Design review of a minibinder against the DUF309 domain-containing protein from Ignavibacteria

Target sequence: MDNISVGIALFNDCDFFAAHDFFEHCWMDCEQADRNFYQGLVQVSVGSYHLISGNYKGCLSQYKKSSKKLSKYLPVHQNINLALLLNAIEPITKDLGDSLKNVDPKMFGNRIPKIEVTK

Starting binder: MSGMTRSELERRIRETAAVAEEYASEPRFAKGYRKYLKELKEAFIAGGYADDPEIMEAIDRFV

Modelled complex:
């Protein structure tokens, strides 16, 4: 059964609450070696919810935590292209850190991240 | 979402709708903001603020 593909589909549909909930269940059931991988996916999901809801401090915090965890599984893990995912969120993290007081929401509206799979 | 005042929720709805309109030609990005707008509308109703049909009609224009 391809459970992770359900979480990816939820994330890519911008249903970030459902995605984080799904990846939390994966985390609870996973082997020890994958705990940080699924925690990283939970954190990017929560961070993306913060991004669209205008909680830029929460987005910054969660994306930093996610990047740290997911970088240990670079470049690809469980067919997820983590290199592309981190390339999407790390610039957002930098730009938010540089401008947190005066965030223009329209600068980030087209930067909502997507999870890509590899073949 | 719980704990937001009525005025804060209205402000958040207007801001989110403006971003959604900015990216309306890029359906995935607009989708994310429209999903959040639906959550804000649900919170507005749950807070008991949906007691005025004119206000609800104005909010529905953003969703």
């Amino acid at each position: 059964m391809d459970n992770i593909s359900v979480g990816i589909a939820l994330f890519n549909d911008c249903d970030f609450f459902a995605a984080h909930d799904f990846f939390e269940h994966c985390w609870m059931d996973c082997e020890q070696a994958d705990r940080n991988f699924y925690q990283g996916l939970v954190q990017v999901s929560v961070g993306s919810y913060h991004l669209i809801s205008g909680n830029y401090k929460g987005c910054l915090s969660q994306y930093k935590k996610s990047s740290k965890k997911l970088s240990k599984y670079l470049p690809v893990h469980q067919n997820i292209n983590l290199a592309l995912l981190l390339n999407a969120i790390e610039p957002i993290t930098k730009d938010l850190g540089d401008s947190l007081k005066n965030v223009d929401p329209k600068m980030f509206g087209n930067r909502i991240p997507k999870i890509e799979v590899t073949k | 979402m719980s704990g937001m005042t009525r005025s804060e929720l209205e402000r958040r709805i207007r801001e989110t709708a403006a971003v959604a309109e900015e990216y309306a030609s890029e359906p995935r990005f607009a989708k994310g903001y429209r999903k959040y707008l639906k959550e804000l509308k649900e919170a507005f109703i749950a807070g008991g603020y949906a007691d005025d049909p004119e206000i609800m009609e104005a909010i529905d224009r953003f969703v």

All structures and binding effects described here were computed, not measured.

The first step made F29Y/Y33T/K35T/Y36T in the binder's second helix. The starting design had no reliable placement on the target, so the old residues had no assignable contacts. The modelled interaction got weaker. The variant could not be placed either, leaving the cause unclear.

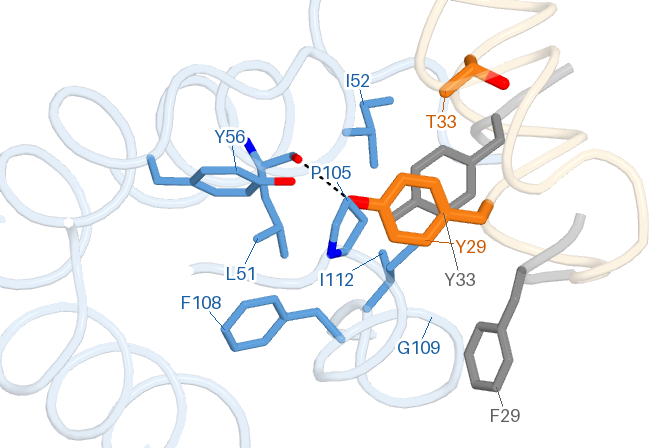
F29Y and Y33T near target Ile52, Pro105 and Phe108, with old side chains gray, new ones orange and target residues blue. These views use one predicted model apiece and draw its polar contacts as dashes; the discussion ignores those that don't recur across predictions.

Step two tried K38E/E39H further along that helix, again with no known contacts. It was predicted to weaken binding, and no dependable structure emerged to explain why. The starting design remained the current lead.

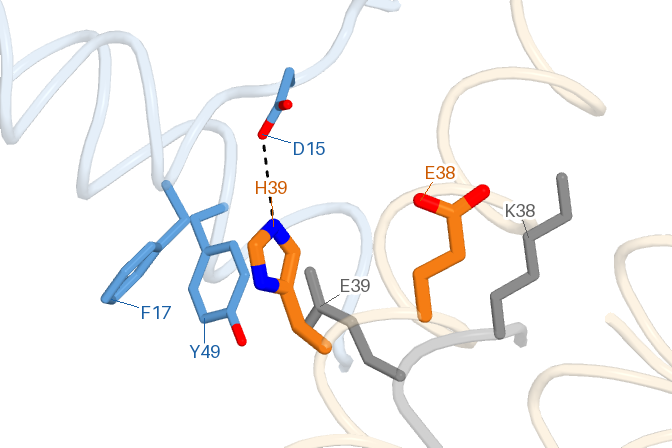
K38E and E39H near target Asp15, Phe17 and Tyr49.

Step three combined F29L/G32A/E39H/D60R, all in the second helix except position 60 in the third. The modelled interaction became far stronger, making this the current lead. In the now well-defined complex, Leu29 lay against target Pro105, Phe108, Gly109 and Ile112, and Ala32 against target Cys14 and Ile52. His39 met target Phe17 and hydrogen-bonded to target Tyr49, while Arg60 had no lasting contact. Leucine may fit that nonpolar patch better than phenylalanine, and alanine favors a helix more than glycine does, but no substitution was isolated.

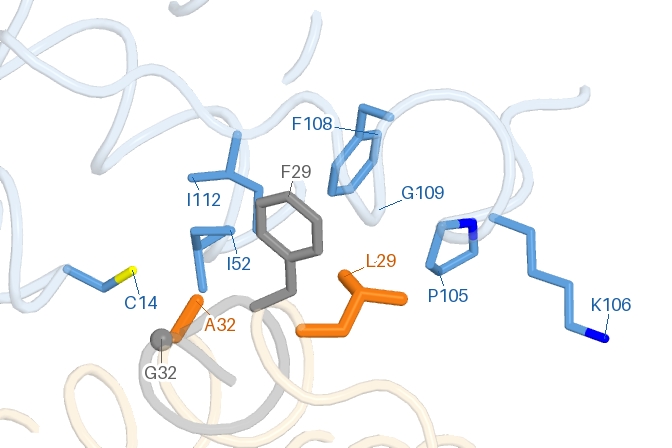
F29L and G32A with target Cys14, Ile52, Pro105, Phe108 and Ile112.

Step four made R28Y/K31H/A32M/Y36F in the second helix. Arg28 had hydrogen-bonded to the target backbone at Asn12, Ile112 and Pro113, and Lys31 had formed a salt bridge with target Asp13. Ala32 had touched target Cys14 and Ile52, and Tyr36 target Tyr49, Ile52 and Ser53. Predicted binding weakened sharply, and the placement became uncertain. Lost arginine hydrogen bonds and crowding at position 32 were plausible causes.

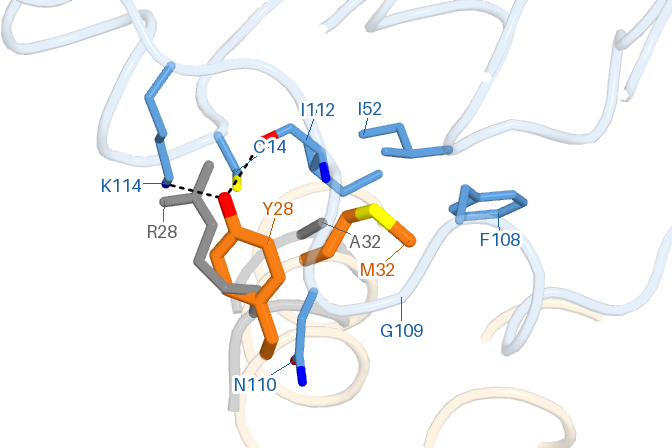
R28Y and A32M with target Cys14, Ile52, Ile112 and Lys114.

Step five, R28Q/H39L, replaced that backbone-binding arginine and the histidine beside target Phe17 and Tyr49. The pair was predicted to be very harmful, leaving no credible complex. Glutamine is shorter than arginine and leucine's side chain cannot hydrogen-bond, so either site may have suffered.

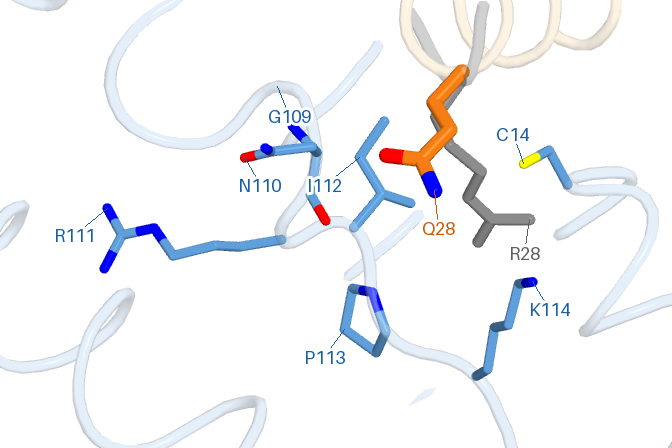
R28Q overlaid on the earlier design's pose, near target Ile112, Pro113 and Lys114.

Step six, K31E/Y33I, changed the lysine paired with target Asp13 and a second-helix tyrosine resting on target Ile52 and Pro105. Predicted binding was about unchanged, and the current lead stayed. Glu31 made no steady contact, while Ile33 kept target Ile52. Binder Arg12 and Arg28 lost hydrogen bonds to the target backbone, but Lys35 gained one, and Thr16 and Leu29 added packing. The Lys31 salt bridge seemed dispensable, perhaps through this compensation.

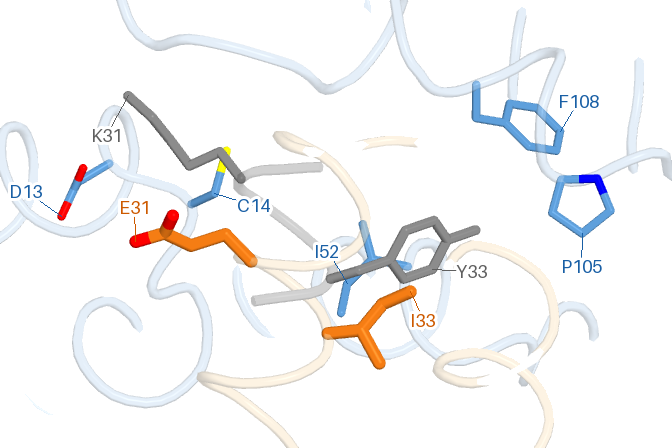
K31E and Y33I with target Asp13, Cys14, Ile52 and Pro105.

Step seven made R12N/Y23W/K31H/Y33W. In the first helix, Arg12 had hydrogen-bonded to the backbone of target Ser53, and Tyr23 to target Asp104 while touching target Pro105 and Lys106. Lys31 and Tyr33 had the contacts just described. The modelled interaction got much weaker, with no settled arrangement. The bulky tryptophans may have been hard to accommodate.

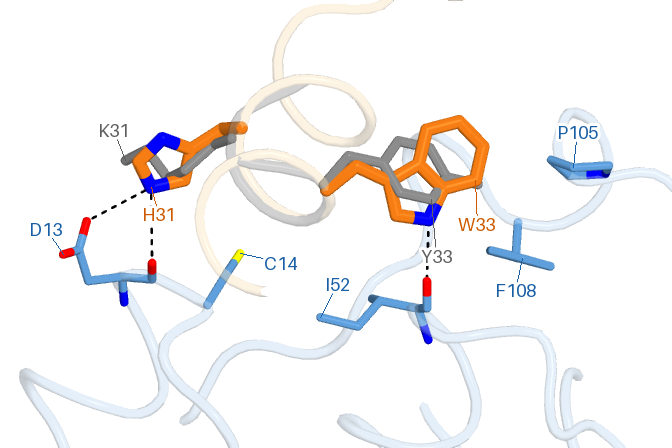
K31H and Y33W with target Asp13, Ile52, Pro105 and Phe108.

In step eight, M1F/Y23I/A32V/H39L changed the N-terminal methionine, which touched target Phe17, along with the partners of target Asp104, Cys14 and Tyr49, respectively. This was predicted to weaken binding greatly, and the binder lost its defined position. Branched valine may have been too wide for alanine's place, though losing His39 could also have mattered.

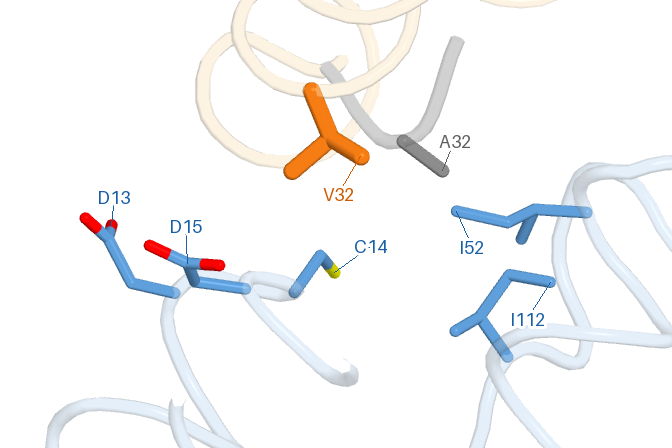
A32V near target Cys14, Ile52 and Ile112.

Step nine tried M1L/K31A/K35D/H39E. Met1 and His39 had touched target Phe17, and both second-helix lysines had formed salt bridges with target Asp13. Much weaker predicted binding followed, without a trustworthy structure. The new carboxylates were probably repelled by target Asp13 and Asp15.

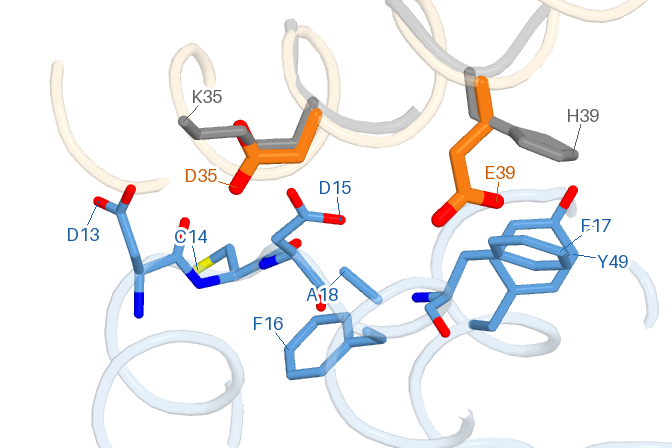
K35D and H39E overlaid on the earlier design's pose, near target Asp13, Asp15, Phe17 and Tyr49.

Step ten, E15K/F44W, altered positions in the first and second helices that had no persistent target contact. It was predicted to be helpful, and both substitutions entered the current lead. Neither new residue engaged the target steadily, so their contacts did not explain the gain.

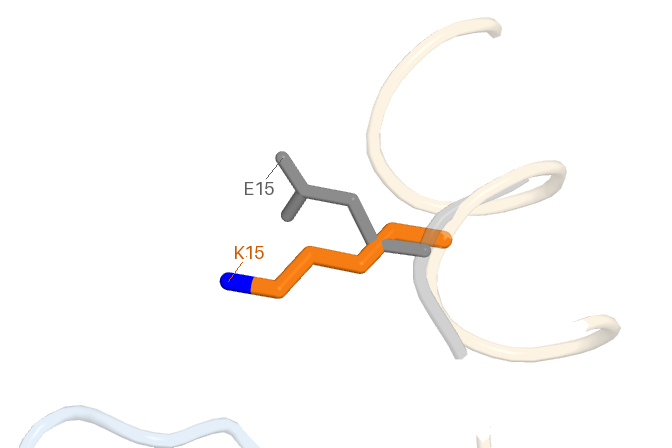
E15K, with no target residue close enough to draw.

Step eleven, A32V/Y33W, enlarged neighbors that together touched target Cys14, Ile52 and Pro105. The modelled interaction weakened greatly, and the complex became ill-defined. Extra bulk here may have held the helix away from the target.

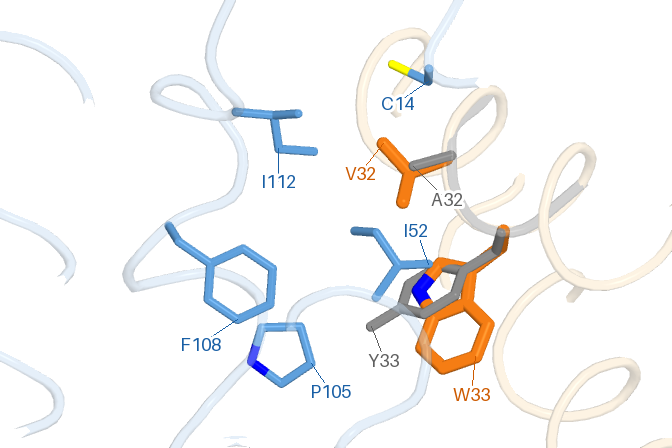
A32V and Y33W overlaid on the earlier design's pose, near target Cys14, Ile52 and Pro105.

Step twelve, Y23I/K35H, replaced the tyrosine bonded to target Asp104 and the lysine spanning target Asp13, Cys14 and Asp15. It was predicted to be harmless but was not carried forward. Ile23 touched only target Lys106, whereas His35 kept all of lysine's partners and hydrogen-bonded to target Asp13, possibly standing in for the salt bridge. Binder Leu29 and Lys31 lost some packing as Val19 and Arg28 gained some.

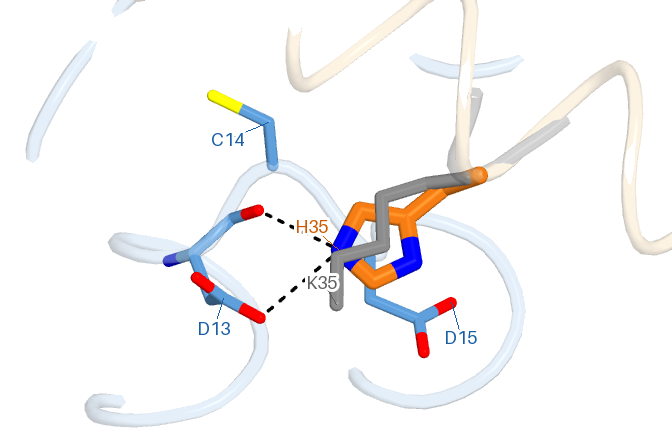
K35H with target Asp13, Cys14 and Asp15.

Step thirteen, Y33M/Y36H, exchanged two tyrosines that bordered target Ile52. The modelled interaction got weaker. Met33 kept that contact but lost target Pro105, and His36 still met target Tyr49, Ile52 and Ser53. Binder Leu29 lost target Phe108, and binder Lys35 and Lys38 lost target Asp15, which broke a salt bridge from Lys38. Since Ile33 had shed the same proline contact without net cost, these indirect losses or the smaller, more polar ring at 36 seemed likelier causes.

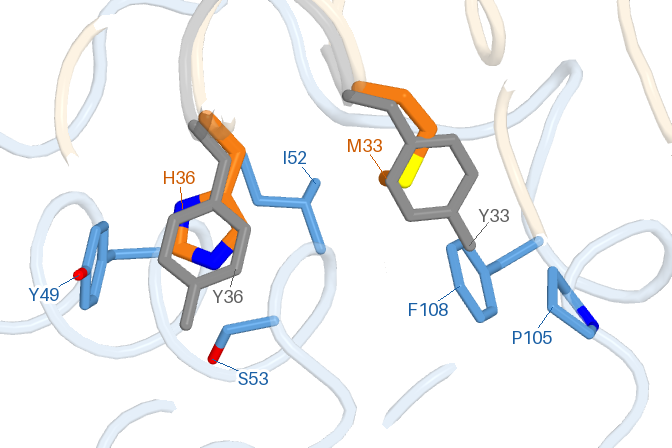
Y33M and Y36H with target Tyr49, Ile52, Ser53 and Pro105.

Step fourteen made M1I/A32V. Met1 by then rested on target Tyr49, with Ala32 still against target Cys14 and Ile52. The substitutions were predicted to be very harmful, and no clear placement survived. Every Val32 variant had behaved this way, suggesting a tight space, although valine was never tested alone.

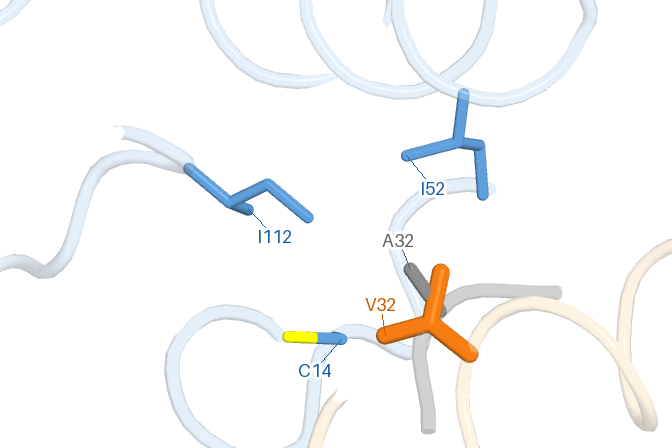
A32V beside target Cys14, Ile52 and Ile112.

Step fifteen, V19L/E26M, changed a first-helix valine without steady contacts and a glutamate in the following loop that grazed target Lys106. It was predicted to strengthen binding greatly and became the current lead. Leu19 brushed target Pro105, and Met26 lay across target Gly109 and Asn110, while binder Arg28 lost target Ile112 and binder Tyr33 lost target Pro105. Flexible, uncharged methionine may have extended the interface over that target loop, though leucine could share the credit.

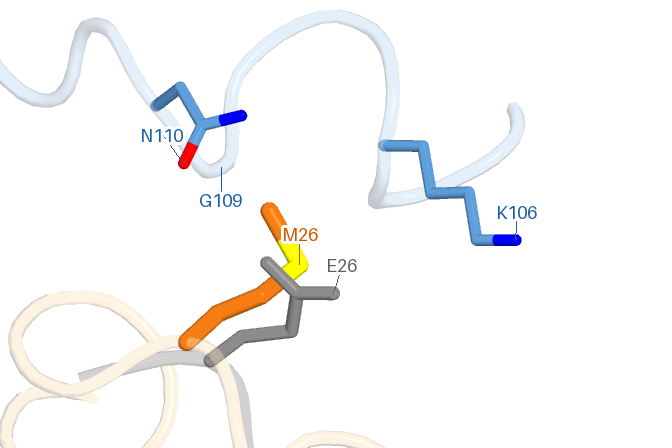
E26M with target Lys106, Gly109 and Asn110.

Step sixteen made M1F/K31T/A32K/Y33G. Met1 had touched target Tyr49, and the other three had covered target Asp13, Cys14 and Ile52. Predicted binding became far weaker, with no reliable complex. Lysine probably overfilled position 32, and glycine may have loosened the helix.

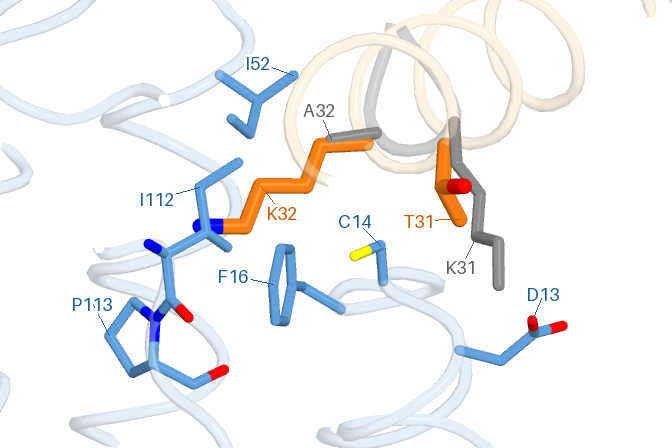
K31T and A32K overlaid on the earlier design's pose, near target Asp13, Cys14 and Ile52.

Step seventeen, R28F/K35R, replaced the arginine bonded to the backbone of target Asn12 and Pro113 and a lysine paired with target Asp13. The modelled interaction got much weaker. Phe28 only leaned on target Lys114, while Arg35 preserved the salt bridge and added a backbone hydrogen bond there. The missing hydrogen bonds at position 28 were therefore the likelier cause.

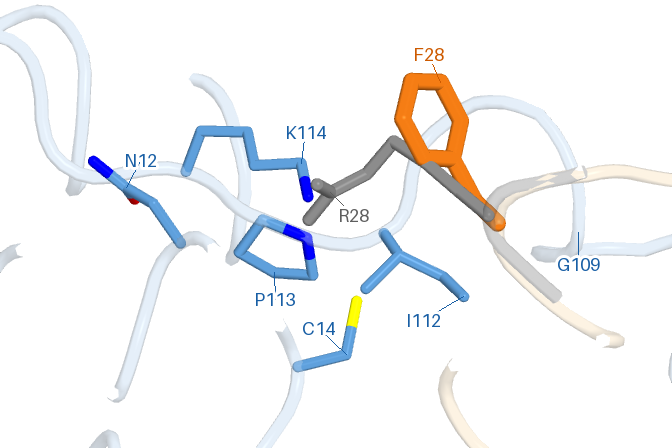
R28F with target Asn12, Pro113 and Lys114.

The best design overall came from step fifteen and carried E15K/V19L/E26M/F29L/G32A/E39H/F44W/D60R, with a confidently modelled interface and far stronger predicted binding than the start.

Final binder: MSGMTRSELERRIRKTAALAEEYASMPRLAKAYRKYLKHLKEAWIAGGYADDPEIMEAIRRFV

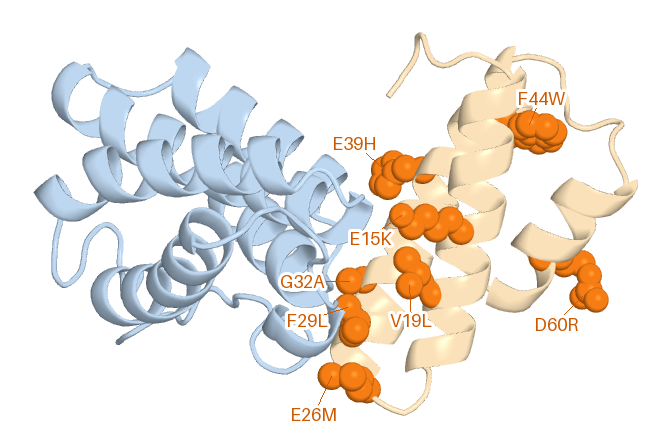
The final complex, with the target pale blue, the binder pale orange and side chains that differ from the start as orange spheres.

The predictions favored an interface carried by the binder's second helix: arginine at 28 to hydrogen-bond to the target backbone, leucine at 29 on the nonpolar patch around target Phe108 and Ile112, and a small alanine at 32 against target Cys14 and Ile52. They also favored a positive or hydrogen-bonding side chain at 35 for target Asp13, tyrosine at 36 beside target Tyr49, and lysine at 38 and histidine at 39, both of which ended up bonded to target Asp15. Methionine at 26, introduced with leucine at 19, added contact with target Gly109 and Asn110. Binder positions 23 and 33 tolerated isoleucine, and 31 tolerated glutamate.

Because substitutions always came in groups, the cautions are inferences. The predictions argued against anything larger than alanine at 32, tryptophan at 33, acidic residues at 35, 38 or 39, and replacing the binder's Arg28, Tyr36 or His39.